Nanobody design against a bacterial YdhG-like domain-containing protein

Target sequence: MERFDTRVDAYISTFPPAVQLLLLQLRAIIHEEAPDVVETISWGMPTFKYKGTLVFFAGFKKHIGFYPLPSGIEAFAHELAGYHTSKGTIQFPLGAKLPEDLIRKLLRYRIAENEEKAKESRH

Starting nanobody, numbered sequentially along the chain: QVQLVESGGGSVQAGGSLRLSCAASGQLSDIFAIGWFRQAPGKEREGVAALNRIVGYTYYADSVKGRFTVSLDNAKNTVYLQMNSLKPEDTALYYCAALLGPVDPDNWDKGFDYWGQGTQVTVSA

The two are predicted to dock like this:
């Protein structure tokens, strides 16, 4: 597995420019917060792994989907009140800037969870 | 909550075809993927096929690849399993299942949350 998988580039390239821009910004934030993250494709979607599945995302016509898994949604439910959410997913509309601070908090939370789970698996 | 109802099972001679249907109802916006599983008498239940509702990506067990096709009709909230070139070893109770979110993307057939009652498929020699 590679830090940057060309299949992720190919996936992003299939969307309109406005969607591509948000997906590229989200990809950059993920790598900044998780320098050791590796990219893959799971379920046909860009997937980011660090000691297990960390997050993944998808493009849509009028939004992007960010998937910090159910635990991430639960941990930040109050800060997510203004977003459309479901089990494990958050929608970010194209007409607004990405909430960078919130995304970084979600990532740090998921990173810490994966690190803790990795320590428990060794015991 | 999600309810899943399978239909379309039956008996067919080897080499024949059947089409299974899985009608989904309830909180459908939460479904990440729908999968088909089967269990033959005396054997463990195994994954057959799955479809991601987000982008339409599909997985197939090696034993059915090229013979079975999974598809989705969003208007009817129904997932189909087209089974062609059927063999006696395909005889089993076939289940539809819903996955709310992948836990381990390396194991596409794990972690399904809701299950149907099953529909019998019998393939005679």
């Amino acid at each position: 597995m590679e830090r940057f998988d060309t299949r992720v580039d190919a996936y992003i390239s299939t969307f309109p420019p406005a969607v591509q821009l948000l997906l590229l910004q989200l990809r950059a934030i993920i790598h900044e917060e998780a320098p050791d993250v590796v990219e893959t494709i799971s379920w046909g979607m860009p997937t980011f792994k660090y000691k297990g599945t960390l997050v993944f995302f998808a493009g849509f016509k009028k939004h992007i989907g960010f998937y910090p898994l159910p635990s991430g949604i639960e941990a930040f439910a109050h800060e997510l009140a203004g977003y459309h959410t479901s089990k494990g997913t958050i929608q970010f509309p194209l007409g607004a800037k990405l909430p960078e601070d919130l995304i970084r908090k979600l990532l740090r939370y998921r990173i810490a969870e994966n690190e803790e789970k990795a320590k428990e698996s060794r015991h | 909550q999600v309810q899943l109802v399978e239909s379309g099972g039956g008996s067919v001679q080897a080499g024949g075809s059947l089409r299974l249907s899985c009608a989904a109802s309830g909180q459908l916006s939460d479904i990440f993927a729908i999968g088909w599983f089967r269990q033959a008498p005396g054997k463990e239940r195994e994954g057959v096929a799955a479809l991601n509702r987000i982008v339409g990506y599909t997985y197939y067990a090696d034993s059915v690849k090229g013979r079975f096709t999974v598809s989705l009709d969003n208007a009817k909230n129904t997932v189909y399993l087209q089974m062609n070139s059927l063999k006696p070893e395909d005889t089993a109770l076939y289940y539809c299942a819903a996955l709310l979110g992948p836990v381990d993307p390396d194991n596409w057939d794990k972690g399904f949350d809701y299950w149907g009652q099953g529909t019998q498929v019998t393939v005679s020699a």

All structures here are computed, and the effect of each replacement is inferred from those predictions rather than measured.

Problem, round 1: How would Asp109Glu, in CDR3, change the binder's engagement with the target?

Solution: It is predicted to weaken engagement. Asp109 has no steady contact with the target, and the glutamate variant cannot be placed with confidence, so contacts offer no explanation. The starting design stays.

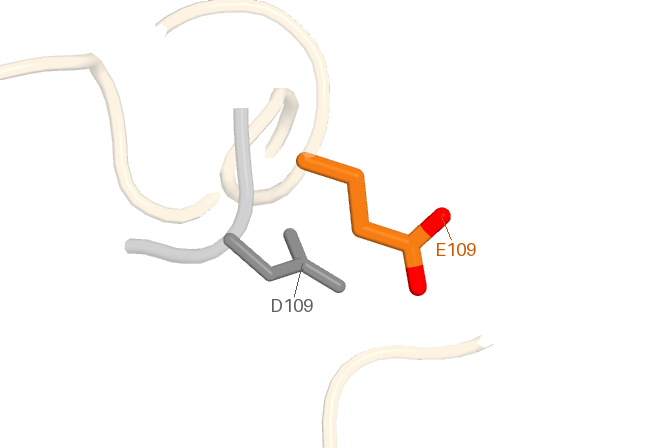
Asp109Glu laid onto the earlier pose, old side chain gray and new orange, with no target residue (blue in these close-ups) near enough to draw. Each close-up shows one of several predicted models, with close polar atoms joined by dashes; the text follows the consensus of the predictions, so the two can differ.

Problem, round 2: Does Val55His, in CDR2, gain or lose affinity for the target?

Solution: It gains predicted affinity. Valine rests against the target's Met45, whereas histidine packs against and hydrogen-bonds to Tyr11 on a target helix. Its longer, polar side chain plausibly reaches a partner to which valine cannot bond. The binder's Phe32 also picks up the target's Tyr67. His55 is carried forward in the best design so far.

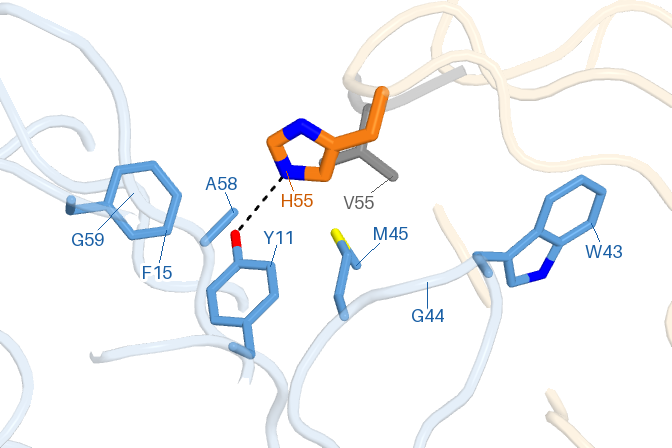
Val55His among target residues including Tyr11, Trp43 and Met45.

Problem, round 3: With His55 in place, what does Asp109Glu in CDR3 do to the strength of the complex?

Solution: It weakens the modelled complex greatly and is dropped. Neither acid touches the target steadily. Elsewhere, the binder's Pro102 gains the target's Met45, but its Phe32 loses Tyr67 and its Asn52 stops packing against Trp43. Since glutamate fares poorly in both backgrounds, the shorter aspartate may help shape CDR3.

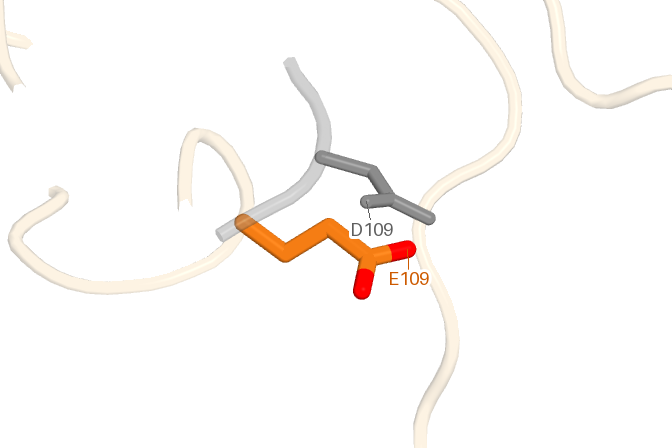
Asp109Glu, with no target residue close enough to draw.

Problem, round 4: What is the binding outcome of Gly101Ala, in CDR3?

Solution: A predicted improvement. Glycine only grazes the target's Lys87, while alanine sits against both Lys87 and Pro70. The added methyl group probably fills a small gap between the proline ring and the lysine. Ala101 joins His55 in the best design so far, the base for the rounds that follow.

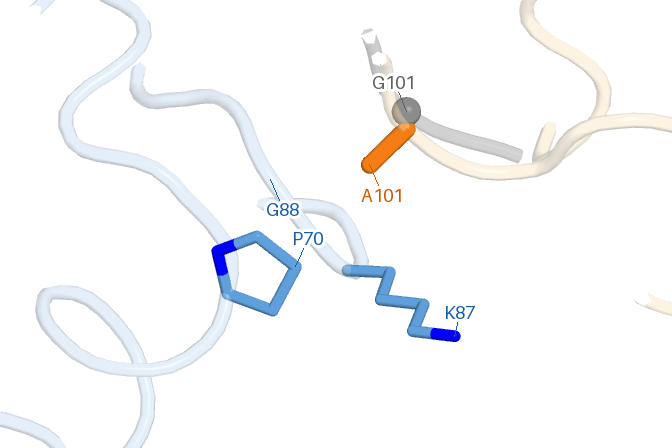
Gly101Ala beside the target's Pro70, Lys87 and Gly88.

Problem, round 5: What is Asn52Tyr, in CDR2, likely to do to binding?

Solution: It is expected to diminish binding, so Asn52 stays. Asparagine lies against the target's Trp43 and hydrogen-bonds to its backbone. Tyrosine still touches and bonds to Trp43, but the backbone bond is gone. The binder's Ala33, Ala50 and Leu99 lose the tryptophan while Pro102 and Pro105 gain it, suggesting that the bulky ring displaces Trp43 from its pocket.

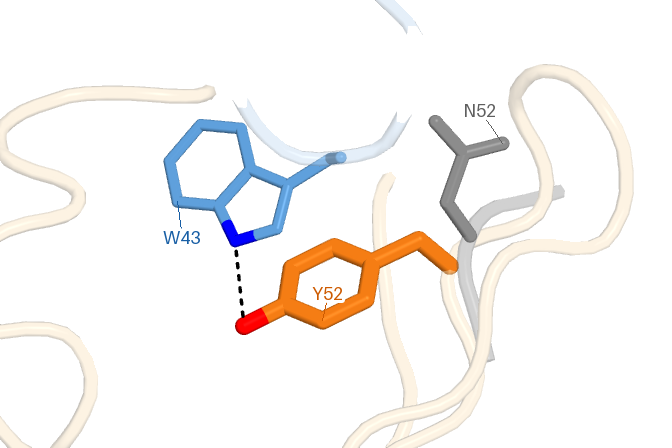
Asn52Tyr next to the target's Trp43.

Problem, round 6: How would Leu99Phe, in CDR3, change the binder's engagement with the target?

Solution: It sharply weakens predicted engagement, and Leu99 is kept. Leucine presses against the target's Trp43, but phenylalanine finds no steady partner. The salt bridge from the binder's Asp106 to the target's Lys49 also disappears. New contacts, a backbone hydrogen bond from the binder's Val103 to Trp43 and packing of its Asp113 against Lys87, do not compensate. The rigid ring may fit badly and rearrange the loop.

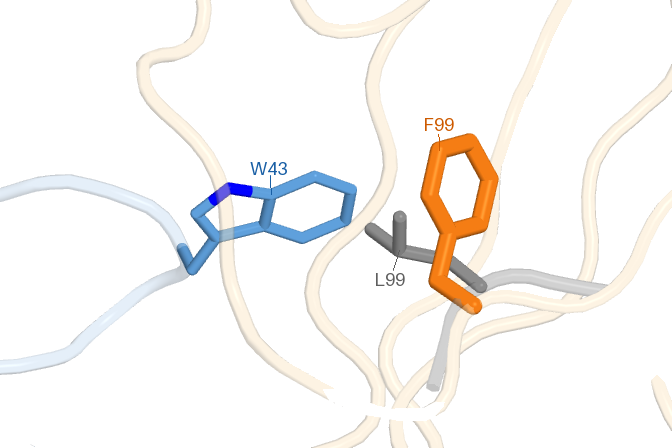
Leu99Phe with the target's Trp43.

Problem, round 7: Does Phe32Leu, in CDR1, gain or lose affinity for the target?

Solution: It loses much predicted affinity and is set aside. Phenylalanine spans the target's Trp43, Met45 and Tyr67, while leucine holds only Met45. The binder's Asn52 also stops packing against Trp43, although its His55 gains Met45 and its Pro102 gains Trp43. Leucine is hydrophobic too, but seems to lack the shape to reach both aromatic neighbors.

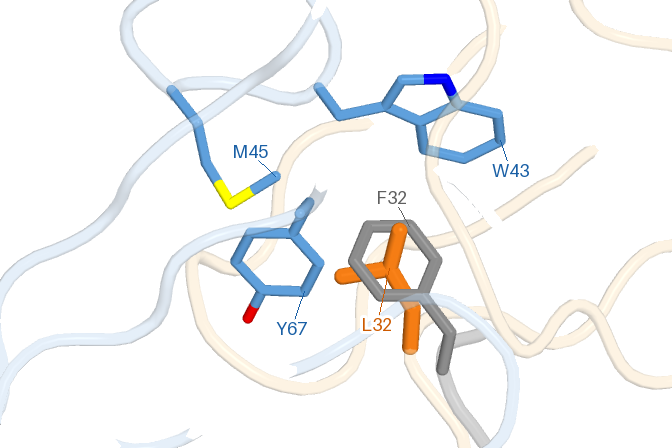
Phe32Leu with the target's Trp43, Met45 and Tyr67.

Problem, round 8: What does Tyr57Arg, in CDR2, do to the strength of the complex?

Solution: It weakens the modelled complex substantially, so Tyr57 remains. Both side chains lie against Trp43 and Gly44 in a target loop, so the contacts alone do not explain the drop. A flexible, charged chain may cover this patch less well than a flat ring.

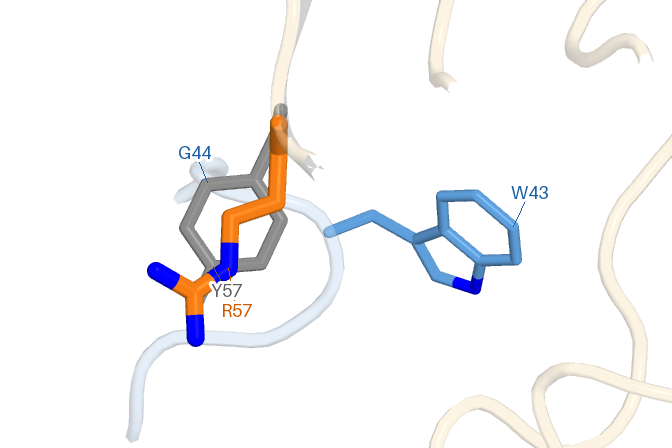
Tyr57Arg beside the target's Trp43 and Gly44.

Problem, round 9: What is the binding outcome of Tyr57Ile, in CDR2?

Solution: A predicted reduction, and it is not adopted. Isoleucine keeps tyrosine's contacts with the target's Trp43 and Gly44. Hydrophobic character alone appears insufficient, perhaps because a branched chain cannot lie flat over the backbone that glycine leaves exposed.

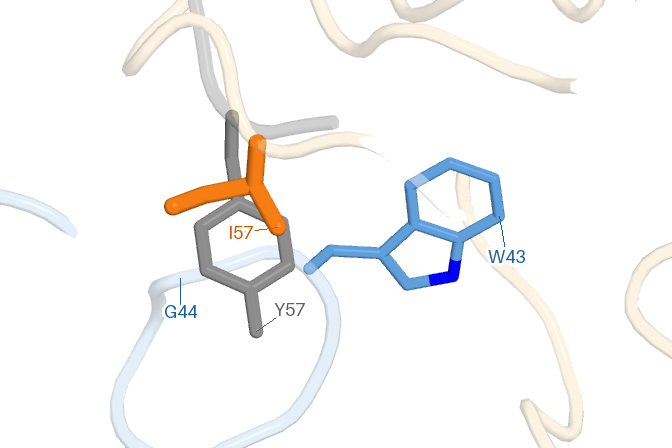
Tyr57Ile near the target's Trp43 and Gly44.

Problem, round 10: What is Phe32Trp, in CDR1, likely to do to binding?

Solution: It is expected to diminish binding greatly, and Phe32 stays. Tryptophan reaches the same target residues, Trp43, Met45 and Tyr67, and the binder's Ile54 and His55 gain Met45. However, the binder's Asn52 loses its hydrogen bond to the Trp43 backbone, and its Leu99 loses Trp43 altogether. The larger ring seems to keep its own contacts at its neighbors' expense.

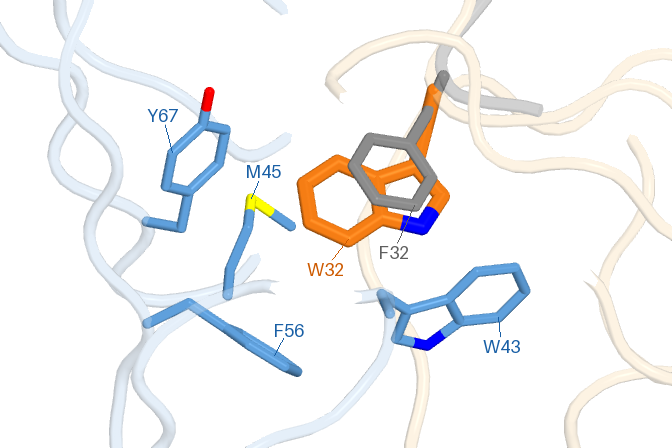
Phe32Trp among the target's Trp43, Met45, Phe56 and Tyr67.

Problem, round 11: How would Tyr57Glu, in CDR2, change the binder's engagement with the target?

Solution: It weakens predicted engagement and is discarded. Glutamate still meets the target's Trp43 and Gly44, and the binder's Val103 adds a backbone hydrogen bond to Trp43. With both charges now faring worse than tyrosine, the missing ring is a likelier cause than the sign of the charge.

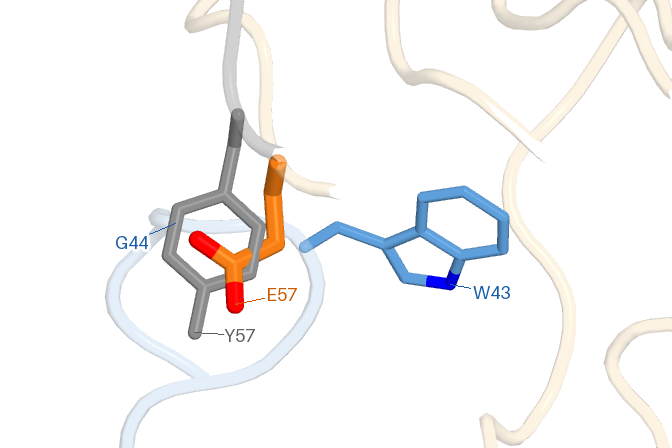
Tyr57Glu alongside the target's Trp43 and Gly44.

Problem, round 12: Does Tyr57Met, in CDR2, gain or lose affinity for the target?

Solution: It loses predicted affinity, leaving the best design so far unchanged. Methionine is uncharged and pliable, and it preserves the contacts with the target's Trp43 and Gly44. Its narrow chain presumably supplies less surface than tyrosine's ring.

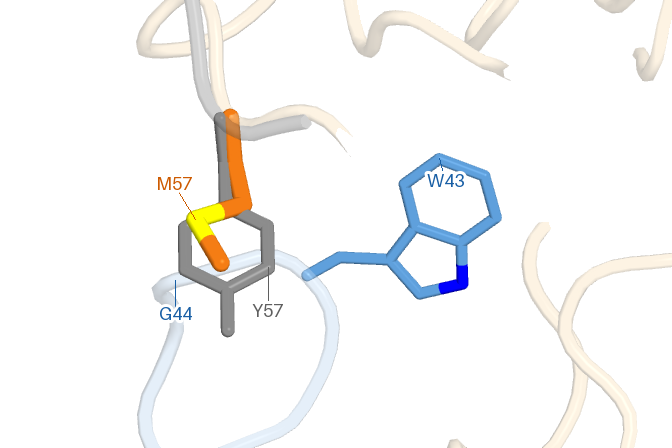
Tyr57Met with the target's Trp43 and Gly44.

Problem, round 13: What does Tyr57Gln, in CDR2, do to the strength of the complex?

Solution: It weakens the modelled complex and is not kept. Glutamine retains the target's Trp43 but loses Gly44, while the binder's Pro102 gains Trp43. Losing Gly44 cannot be the whole story, since the other replacements here keep it and still fall short. All of them lack an aromatic ring.

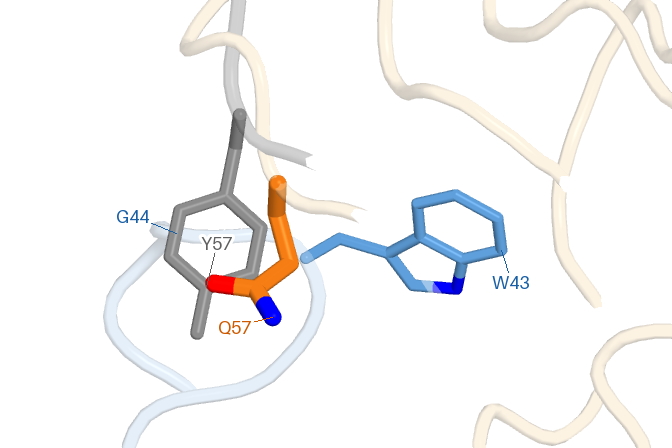
Tyr57Gln next to the target's Trp43 and Gly44.

Problem, round 14: What is the binding outcome of Tyr59Ile, in CDR2?

Solution: No meaningful shift is predicted, so Tyr59 stays. Tyrosine touches the target's Trp43 and hydrogen-bonds to its backbone, while isoleucine keeps only the packing. That bond therefore appears dispensable, and this position seems more tolerant than nearby Tyr57.

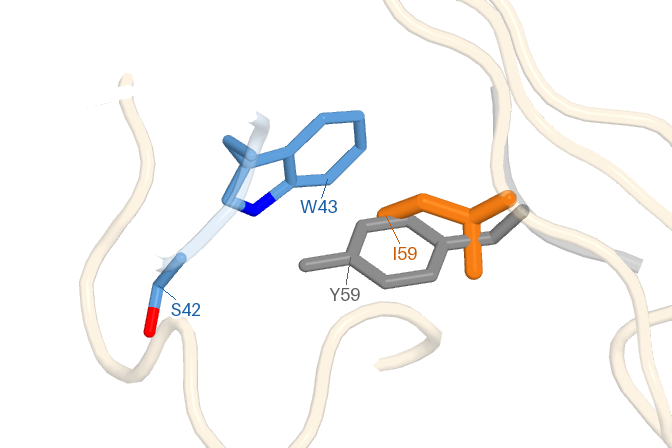
Tyr59Ile beside the target's Ser42 and Trp43.

Problem, round 15: What is Pro102Lys, in CDR3, likely to do to binding?

Solution: It is expected to diminish binding severely, and Pro102 is retained. Proline nestles against Phe56 on a target strand. The lysine variant yields no reliable arrangement, so its contacts are unknown. Trading a rigid ring for a long, charged chain could both loosen the loop and put charge against a hydrophobic surface.

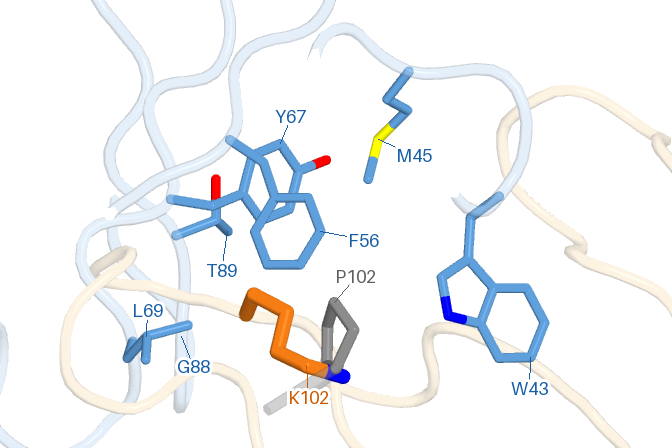
Pro102Lys laid onto the earlier pose, near target residues including Trp43, Phe56 and Tyr67.

Problem, round 16: How would Ala101Pro, in CDR3, change the binder's engagement with the target?

Solution: It greatly weakens predicted engagement, so Ala101 stays. Proline keeps the target's Pro70 but exchanges Lys87 for Gly88. The binder's Asp113 loses its salt bridge to Lys87 and its Phe32 loses Tyr67, although its Ile54 gains Met45 and its His55 gains Ala58. A second proline directly before Pro102 may constrain the backbone into a less suitable shape.

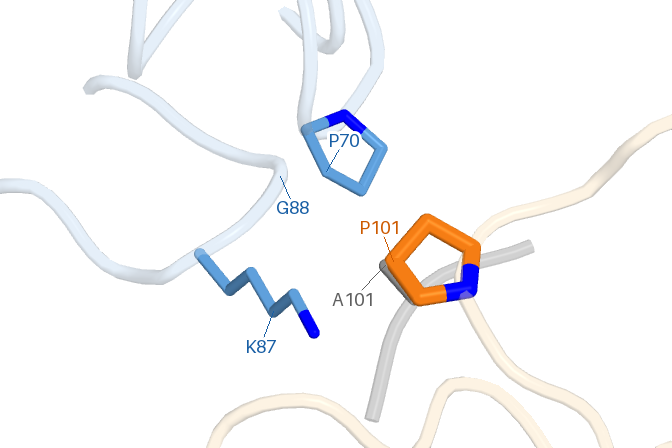
Ala101Pro with the target's Pro70, Lys87 and Gly88.

Problem, round 17: Does Phe32Ile, in CDR1, gain or lose affinity for the target?

Solution: It loses a great deal of predicted affinity and is dropped. Phenylalanine bridges the target's Trp43, Met45 and Tyr67, but the isoleucine variant is too uncertainly placed for its contacts to be read. Together with leucine and tryptophan, it suggests that this site selects for phenylalanine's particular size and shape.

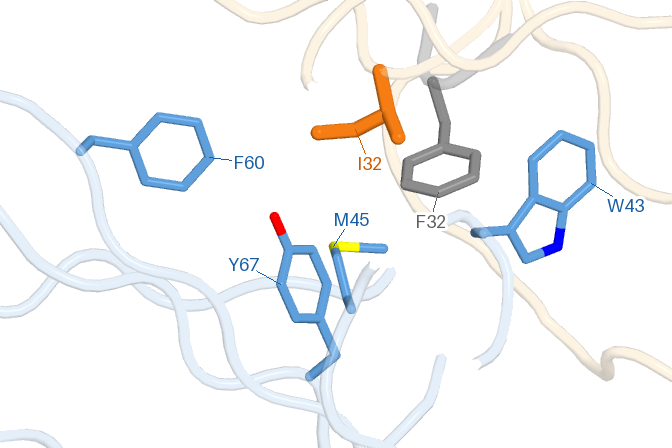
Phe32Ile near the target's Trp43, Met45, Phe60 and Tyr67.

The best design overall carries Val55His and Gly101Ala. It is predicted to bind far better than the starting nanobody, with moderate confidence in the modelled interface.

Final sequence: QVQLVESGGGSVQAGGSLRLSCAASGQLSDIFAIGWFRQAPGKEREGVAALNRIHGYTYYADSVKGRFTVSLDNAKNTVYLQMNSLKPEDTALYYCAALLAPVDPDNWDKGFDYWGQGTQVTVSA

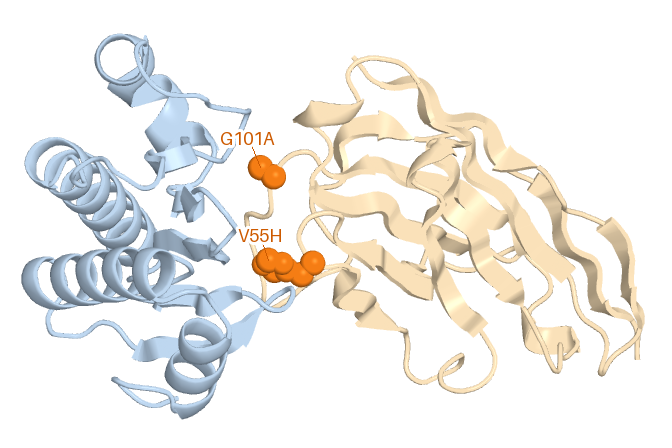
The whole final complex, target pale blue and binder pale orange, with the side chains that differ from the start as orange spheres.

The predictions favor a binder that closely surrounds the target's Trp43, here using Phe32, Ala33, Ala50, Asn52, Tyr57, Tyr59, Leu99 and Trp108. They prefer phenylalanine at binder position 32, a compact hydrogen-bonding asparagine at 52, tyrosine's flat ring at 57 and leucine at 99. Position 59 also accepts isoleucine.

Around that core, they favor histidine at 55 to bond with the target's Tyr11, a small alanine at 101 against Pro70 and Lys87, and proline at 102 against Phe56. The binder's Asp106 and Asp113 form salt bridges with the target's Lys49 and Lys87, though neither aspartate is tested directly.

The predictions disfavor larger rings at binder positions 32, 52 and 99, leucine or isoleucine at 32, non-aromatic side chains at 57, proline at 101 and lysine at 102. They also disfavor lengthening Asp109 to glutamate, even though that residue makes no steady contact with the target.